The target is thiamine phosphate synthase from Weissella confusa, possibly just one domain of it: MTFKAEQLASTLVIGSQYVDDVAGFVAQAVKAGVSMVILNEAQLTGVEKQNLAEYIRDVTRTADVAFMIADDVALAAAVGADGVYITAIVTK

The starting binder is a 123-residue nanobody: QVQLQESGGGLVQAGGSLRLSCAASGRTFSLYLMGWFRQAPGKEREFVTAISRSGGSTNYADSVKGRFTISRDNAKNTAYLQMNSLKPEDTAVYYCAGKNSYRSSDYDSFDYWGQGTQVTVSS

The predicted pose of the binder on its target:
Amino acid sequence: MTFKAEQLASTLVIGSQYVDDVAGFVAQAVKAGVSMVILNEAQLTGVEKQNLAEYIRDVTRTADVAFMIADDVALAAAVGADGVYITAIVTK
Amino acid sequence: QVQLQESGGGLVQAGGSLRLSCAASGRTFSLYLMGWFRQAPGKEREFVTAISRSGGSTNYADSVKGRFTISRDNAKNTAYLQMNSLKPEDTAVYYCAGKNSYRSSDYDSFDYWGQGTQVTVSS
Repeated sequence: MTFKAEQLASTLVIGSQYVDDVAGFVAQAVKAGVSMVILNEAQLTGVEKQNLAEYIRDVTRTADVAFMIADDVALAAAVGADGVYITAIVTK
Repeated sequence: QVQLQESGGGLVQAGGSLRLSCAASGRTFSLYLMGWFRQAPGKEREFVTAISRSGGSTNYADSVKGRFTISRDNAKNTAYLQMNSLKPEDTAVYYCAGKNSYRSSDYDSFDYWGQGTQVTVSS
């Protein structure tokens, strides 16, 4: 897939359920000039999820790209994401 | 492209301690999720512990939780496994492994493996 800046001056939503190589895909999208990356990770948990989030934070921070994590407030705090993107609200 | 070498194995009495080291050469060590696995004679290799690339997150198998501690020193390209309160059932070949793939949560998907170091715990 080829990114063009005028097509993707917007947000990338990514996770291991969408692509085989999340890290590589994010690196390409950042070089193509996306304005924000949202990690919406549905498969990885624990240390593997945090490892991926740490990588994406490093790449996005270096390129001055906003980085959000879907729903996982603790992970967002742990890796220093720019915020949390809320996909669902469940009140109990 | 990364080469991993374990050291620090040996014979120890039950209740004793050992520290294993995993030295990495080649590509930048700080790119990898690092883990330790072990394989006892006649058994399949099992997950022991893993640590994220920054060291900010760890995971332990239930059988070692509270007794084993994983750590890493990215400046020295080395991961460590501190093993305390060792039991005879901890006897195994211990492998360090590295992962830079984010496709799968399956621990069998680690990309790079050391040659292993023997740990023997006598009763």

The target site comprises helical residues Ala23, Val47, Glu48, Gln50, Asn51, Leu52, Glu54, Tyr55 and Asp58, and loop residues Gln43, Leu44 and Gly46. Numbering runs sequentially along each chain, without an antibody scheme. All structures and outcomes come from comparing computed predictions, not from measurement. Each round alters the template, meaning the best binder so far.

Q: The starting binder has no reliable pose, so its CDR3 serines 104 and 105 have no assignable contacts. Could p.Ser104Trp with p.Ser105Ala boost binding?

A: No, predicted binding falls, and the template stays. The variant cannot be placed reliably either, so contacts offer no explanation.

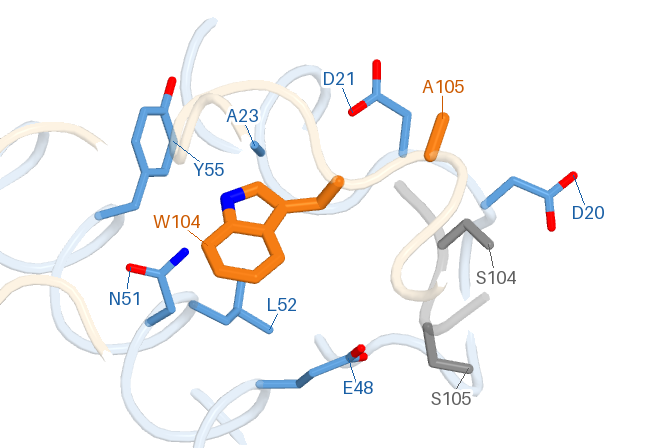
Changes p.Ser104Trp and p.Ser105Ala are overlaid near target Glu48, Asn51 and Tyr55, with old side chains gray, new ones orange and target residues blue. Only one of the repeated predictions is pictured each time, with dashes for its possible hydrogen bonds; the text goes by what most predictions agree on, which may be fewer bonds.

Q: Binder Tyr102 in CDR3, like Ser104, has no assignable contacts. Do p.Tyr102Phe and p.Ser104Arg improve recognition of the target?

A: Yes, predicted recognition improves greatly, and both changes enter the template. A defined pose appears, with binder Phe102 against target Ala23, Asn51, Leu52 and Tyr55, and binder Arg104 against target Gln43. The largely nonpolar patch may suit a ring without a hydroxyl, though either change could be responsible.

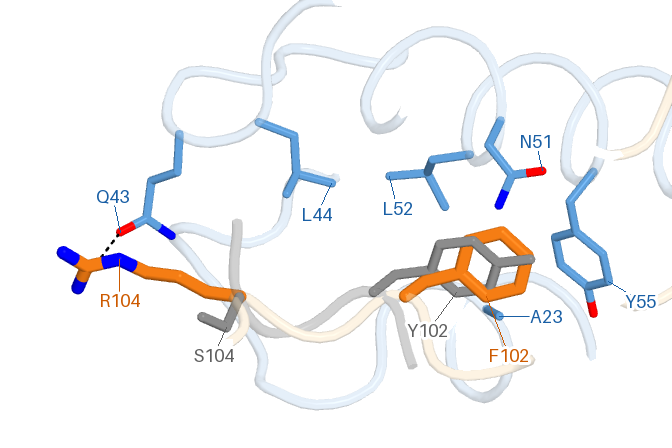
Changes p.Tyr102Phe and p.Ser104Arg appear with target Ala23, Gln43, Leu52 and Tyr55.

Q: In CDR2, Ser54 contacts target Glu54, hydrogen-bonding through backbone and side chain, and Asn59 rests on target Val47. CDR3 Arg103 has no lasting contact. What would you expect p.Ser54Lys, p.Asn59Glu and p.Arg103Lys to do to binding, if anything?

A: They are predicted to strengthen it, and all three are kept. Binder Lys54 gives up the side-chain hydrogen bond but forms a salt bridge with target Asp58, despite the like charge of target Arg61 nearby. Binder Gly56 gains a backbone hydrogen bond to target Glu54. Binder Glu59 stays on target Val47, and binder Lys103 grazes target Asp20, Leu44 and Glu48. The new polar bonds plausibly help, but no change is tested alone.

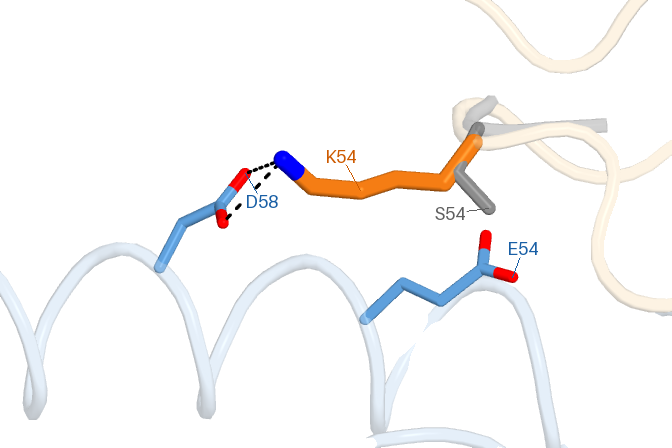
Change p.Ser54Lys appears with target Glu54 and Asp58.

Q: Binder Ser52 touches target Asn51 and hydrogen-bonds to target Glu54. The binder's Gly56 backbone bonds to target Gln50 and Glu54, and its Ser57 lies against target Val47 and Gln50. What affinity shift is expected from p.Ser52Ile, p.Gly56Pro and p.Ser57Leu?

A: A large predicted decrease, so the template stands. No dependable pose remains. Isoleucine lacks serine's hydroxyl, and proline restricts the backbone and removes its amide hydrogen, so CDR2's hydrogen bonds may be disrupted.

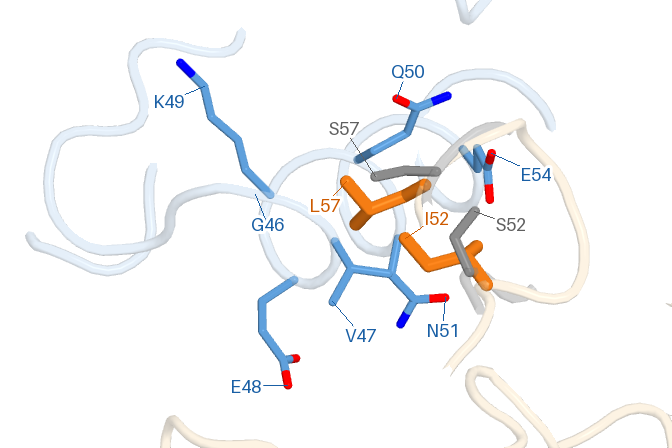
Changes p.Ser52Ile and p.Ser57Leu are overlaid near target Val47, Gln50, Asn51 and Glu54.

Q: Binder Ile51 only brushes target Val47, binder Gly56 bonds to target Gln50 and Glu54, and binder Ser101 has no regular partner. Does the variant with p.Ile51Val, p.Gly56His and p.Ser101Asn bind more tightly than the template?

A: No, it is modelled as binding far less tightly and is dropped. Its placement becomes uncertain. Losing glycine is a reasonable suspect, since the loop may need backbone angles that neither histidine nor proline readily adopts.

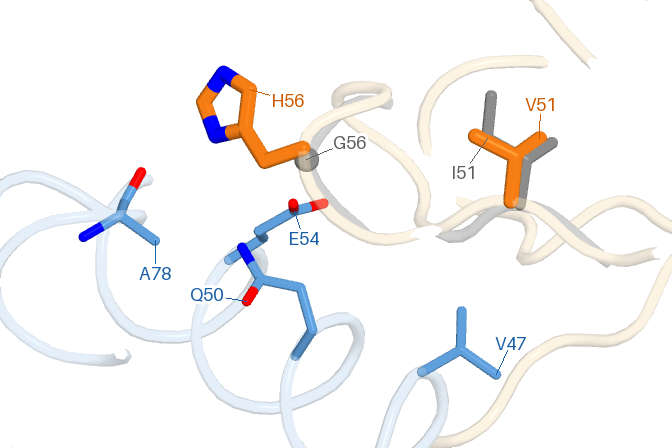
Changes p.Gly56His and p.Ile51Val appear with target Val47, Gln50 and Glu54.

Q: Binder Lys54 engages target Glu54 and Asp58, binder Glu59 touches target Val47, and binder Arg104 now leans on target Leu44. Could p.Lys54Asn, p.Glu59Asp and p.Arg104Trp boost binding?

A: No, predicted binding drops sharply, and none is kept. The variant has no trustworthy pose. Neutral asparagine cannot form the salt bridge to target Asp58, though the shorter acid or the bulky tryptophan could also contribute.

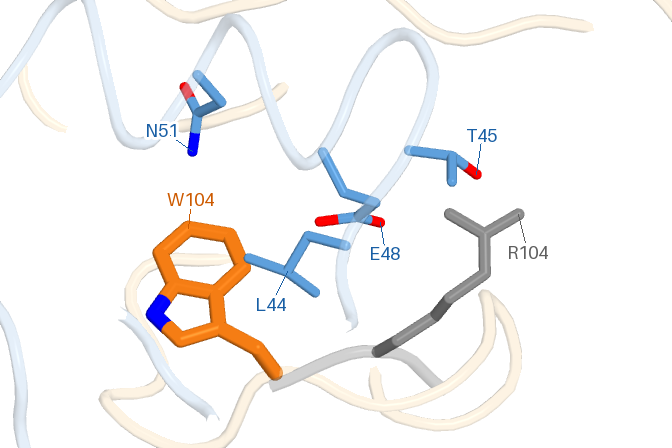
Change p.Arg104Trp is overlaid near target Leu44, Thr45 and Glu48.

Q: Binder Arg53 lies along target Asn51, Glu54 and Tyr55, with backbone hydrogen bonds to the first two. Binder Ser52 also meets those two, and binder Ser57 meets target Val47 and Gln50. Do p.Ser52Arg, p.Arg53Gly and p.Ser57Thr confer better recognition?

A: No, predicted recognition is much worse, and the template holds. No clear pose emerges. Arginine may be too large for binder position 52, while glycine at 53 removes a long packing surface.

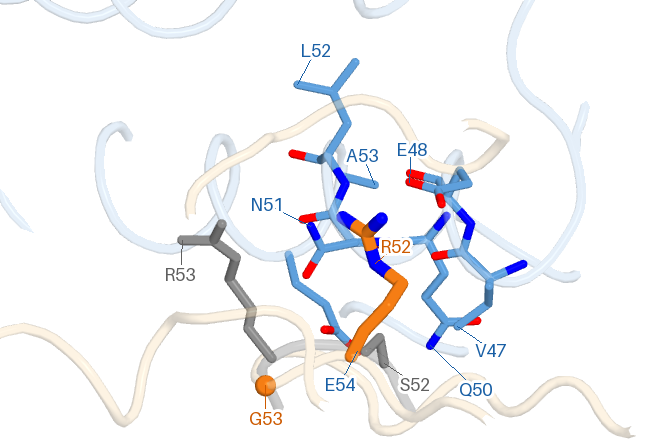
Changes p.Ser52Arg and p.Arg53Gly are overlaid near target Gln50, Asn51 and Glu54.

Q: CDR3 residues Ser105, Tyr107 and Asp108 make no persistent target contact. What would you expect from p.Ser105Gly, p.Tyr107Leu and p.Asp108Gly?

A: Stronger binding is predicted, and all three join the template. Binder Gly105 makes a backbone hydrogen bond to target Glu48, while binder Leu107 and Gly108 find no steady partner. Glycine may let the loop settle closer, and removing an aspartate may ease repulsion from this acidic site. Their contributions cannot be separated.

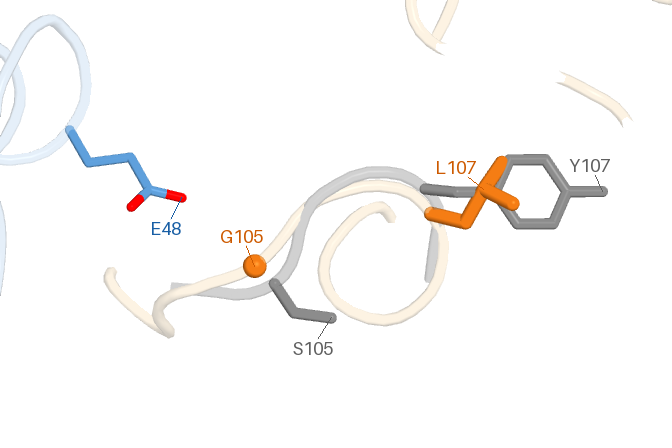
Changes p.Ser105Gly and p.Tyr107Leu appear with target Glu48.

Q: Binder Ile51 grazes target Val47, binder Arg53 spans target Asn51, Glu54 and Tyr55, and binder Gly105 bonds to target Glu48. What is the expected affinity shift for p.Ile51Arg, p.Arg53Lys and p.Gly105Asn?

A: A steep computed decrease, leaving the template as it is. The pose is no longer well defined. Binder position 51 usually faces into the nanobody fold, so a charge there might unsettle CDR2, although both other changes affect contacting residues.

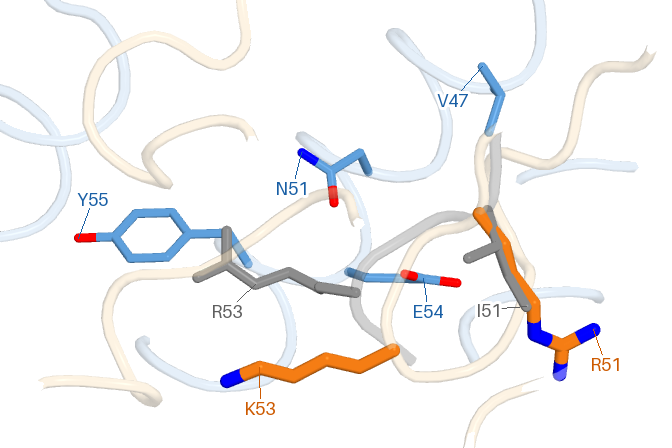
Changes p.Ile51Arg and p.Arg53Lys are overlaid near target Val47, Asn51, Glu54 and Tyr55.

Q: Binder Ser57 and Glu59 both touch target Val47, the serine also reaching target Gln50, and binder Gly105 bonds to target Glu48. Do p.Ser57Thr, p.Glu59Ile and p.Gly105Ala give tighter binding than the template?

A: No, predicted binding is far weaker, and the changes are discarded. The variant cannot be positioned with confidence. Threonine and isoleucine both branch near the backbone and might crowd target Val47, but no contacts confirm this.

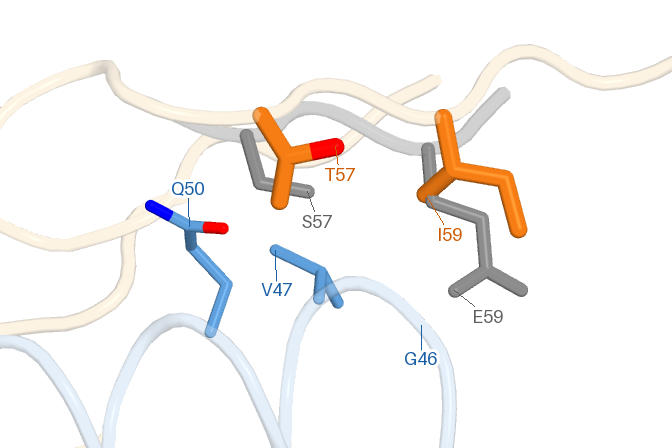
Changes p.Ser57Thr and p.Glu59Ile appear with target Gly46, Val47 and Gln50.

Q: CDR1 Leu33 nestles against target Val47, Glu48 and Asn51, and binder Gly105 bonds to that same glutamate. Could p.Leu33Phe with p.Gly105Arg boost binding?

A: No, modelled binding falls greatly, and neither is retained. There is no reliable pose. Although arginine could in principle pair with target Glu48, two larger side chains may overfill the space around it.

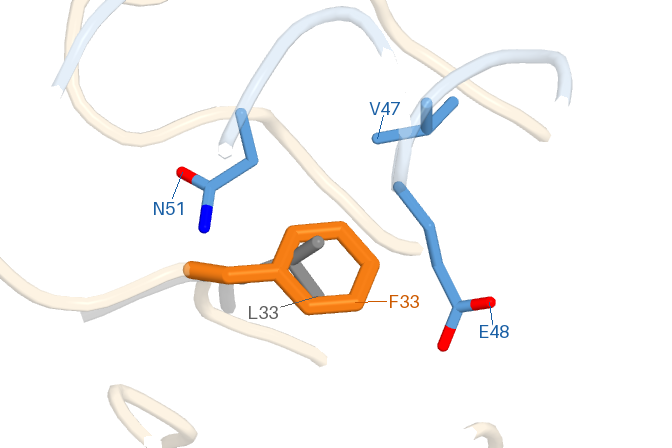
Change p.Leu33Phe appears with target Val47, Glu48 and Asn51.

Q: Binder Glu59 rests on target Val47, and the binder's Gly105 backbone bonds to target Glu48. Do p.Glu59Asp and p.Gly105Leu improve recognition?

A: No, predicted recognition worsens, and the template stays. Binder Asp59 still touches target Val47, and binder Leu105 keeps the backbone bond while adding packing against target Glu48. However, that glutamate loses its contact with binder Leu33 and its salt bridge with binder Lys99. Leucine may displace more valuable partners, though the shorter acid could share the blame.

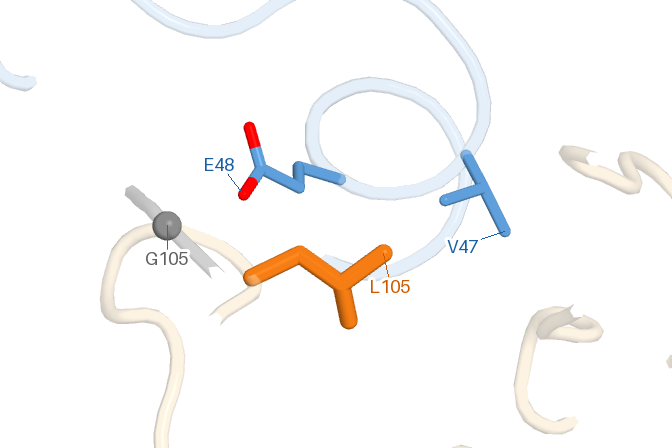
Change p.Gly105Leu appears with target Val47 and Glu48.

Q: Binder Ser52 contacts target Asn51 and Glu54, binder Ser57 contacts target Val47 and Gln50, and binder Glu59 shares that valine. What would you expect p.Ser52Leu, p.Ser57Asn and p.Glu59Thr to do to binding strength?

A: They are predicted to weaken it severely and are not carried forward. No convincing pose is found. Leucine cannot replace serine's hydrogen bond to target Glu54, which is one plausible cause.

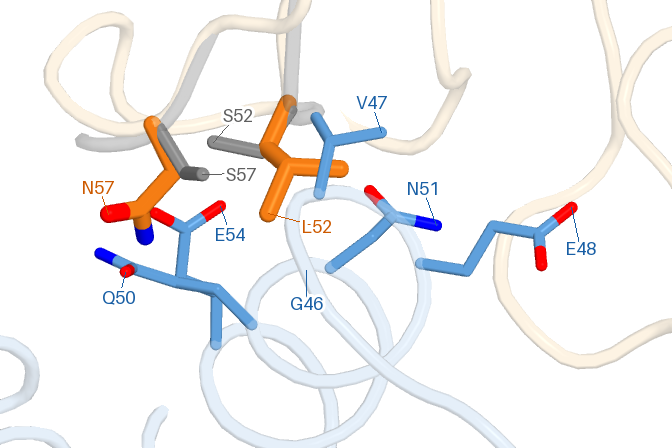
Changes p.Ser52Leu and p.Ser57Asn are overlaid near target Val47, Gln50, Asn51 and Glu54.

Q: Binder Phe102 sits against target Ala23, Asn51, Leu52 and Tyr55, while binder Ser52 and Ser57 together cover target Val47, Gln50, Asn51 and Glu54. Does the variant with p.Ser52Asn, p.Ser57Tyr and p.Phe102Ile bind more tightly?

A: No, far less tightly in the prediction, so the template remains. Its pose is unresolved. Isoleucine is nonpolar but lacks the ring's broad face, and larger replacements for the serines may hold CDR2 away from the helix.

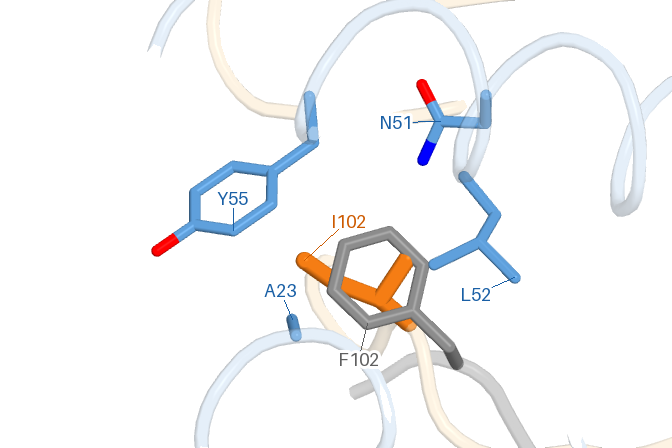
Change p.Phe102Ile appears with target Ala23, Asn51, Leu52 and Tyr55.

Q: Binder Leu33 touches target Val47, Glu48 and Asn51, binder Arg53 touches target Asn51, Glu54 and Tyr55, and binder Arg104 touches target Leu44. Do p.Leu33Thr, p.Arg53Lys and p.Arg104Tyr make binding tighter than the template's?

A: No, computed binding is much looser, and all three are set aside. Placement is again uncertain. Threonine offers less nonpolar surface, and lysine keeps arginine's charge without its flat guanidinium group, so packing may suffer in several places.

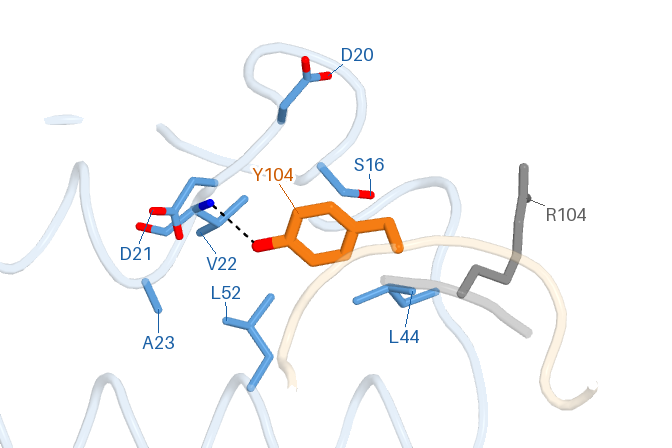
Change p.Arg104Tyr appears with target Asp20, Ala23, Leu44 and Leu52.

Q: Binder Leu33 meets target Val47, Glu48 and Asn51, and binder Ser57 meets target Val47 and Gln50. Could p.Leu33Val with p.Ser57Glu boost binding?

A: No, a large reduction is predicted, and the template is unchanged. No dependable pose results. Valine may fall short of leucine's contacts, while glutamate brings bulk and negative charge toward an already acidic helix.

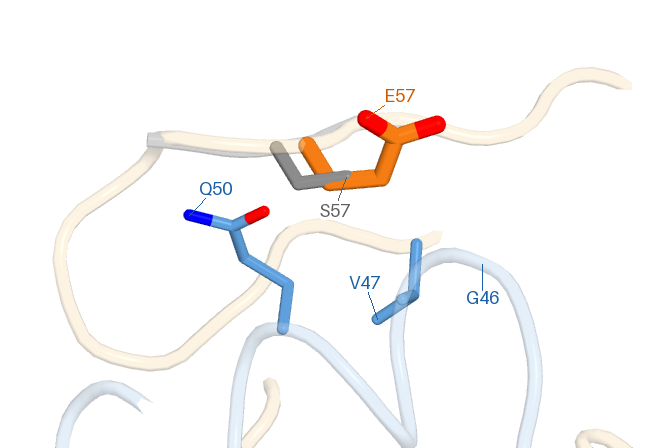
Change p.Ser57Glu appears with target Gly46, Val47 and Gln50.

Q: Binder Leu33 lies on target Val47, Glu48 and Asn51, binder Glu59 on target Val47, and binder Phe102 on target Ala23, Asn51, Leu52 and Tyr55. Do p.Leu33Tyr, p.Glu59Leu and p.Phe102Ser confer improved recognition?

A: No, predicted recognition deteriorates greatly, and none is adopted. The binder has no settled placement. Serine probably leaves the nonpolar patch uncovered, and tyrosine may be too large at binder position 33.

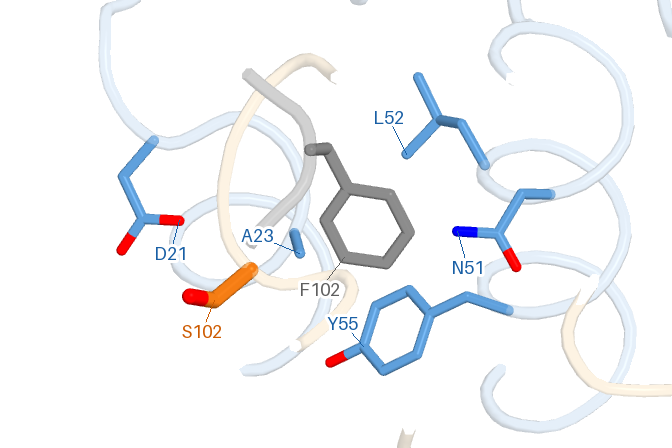
Change p.Phe102Ser is overlaid near target Ala23, Asn51, Leu52 and Tyr55.

The best design is the template from round 8: QVQLQESGGGLVQAGGSLRLSCAASGRTFSLYLMGWFRQAPGKEREFVTAISRKGGSTEYADSVKGRFTISRDNAKNTAYLQMNSLKPEDTAVYYCAGKNSFKRGDLGSFDYWGQGTQVTVSS

It carries p.Ser54Lys, p.Asn59Glu, p.Tyr102Phe, p.Arg103Lys, p.Ser104Arg, p.Ser105Gly, p.Tyr107Leu and p.Asp108Gly. It is predicted to bind far better than the start, with moderate confidence in the modelled interface.

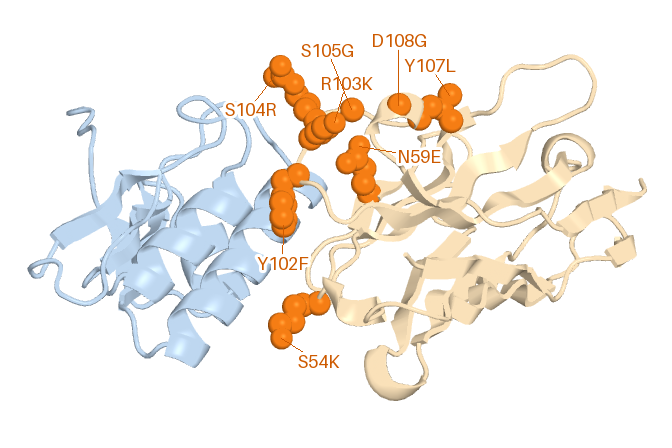
The final complex shows the target in pale blue, the binder in pale orange and side chains that differ from the start as orange spheres.

Against this target, the predictions favor a binder that follows the helix from Val47 to Asp58 closely. In CDR3 they favor phenylalanine at 102 on the patch around target Leu52 and Tyr55, arginine at 104 beside target Leu44, and glycine at 105, which seems to leave target Glu48 free to pair with binder Lys99. In CDR1 they favor a medium-sized nonpolar leucine at 33.

In CDR2 they favor small residues, Ser52, Gly56 and Ser57, alongside the long, positive Arg53 and Lys54. Together these supply hydrogen bonds to target Gln50, Asn51 and Glu54 and a salt bridge to target Asp58. Binder position 59 reaches target Val47 with any of several polar side chains, and holds glutamate in the best design.

The predictions disfavor variants that enlarge the small CDR2 residues or binder Gly105, resize binder Leu33, replace the contacting basic residues, or remove the ring at binder position 102. Because every round combines changes, each single-position preference remains an inference.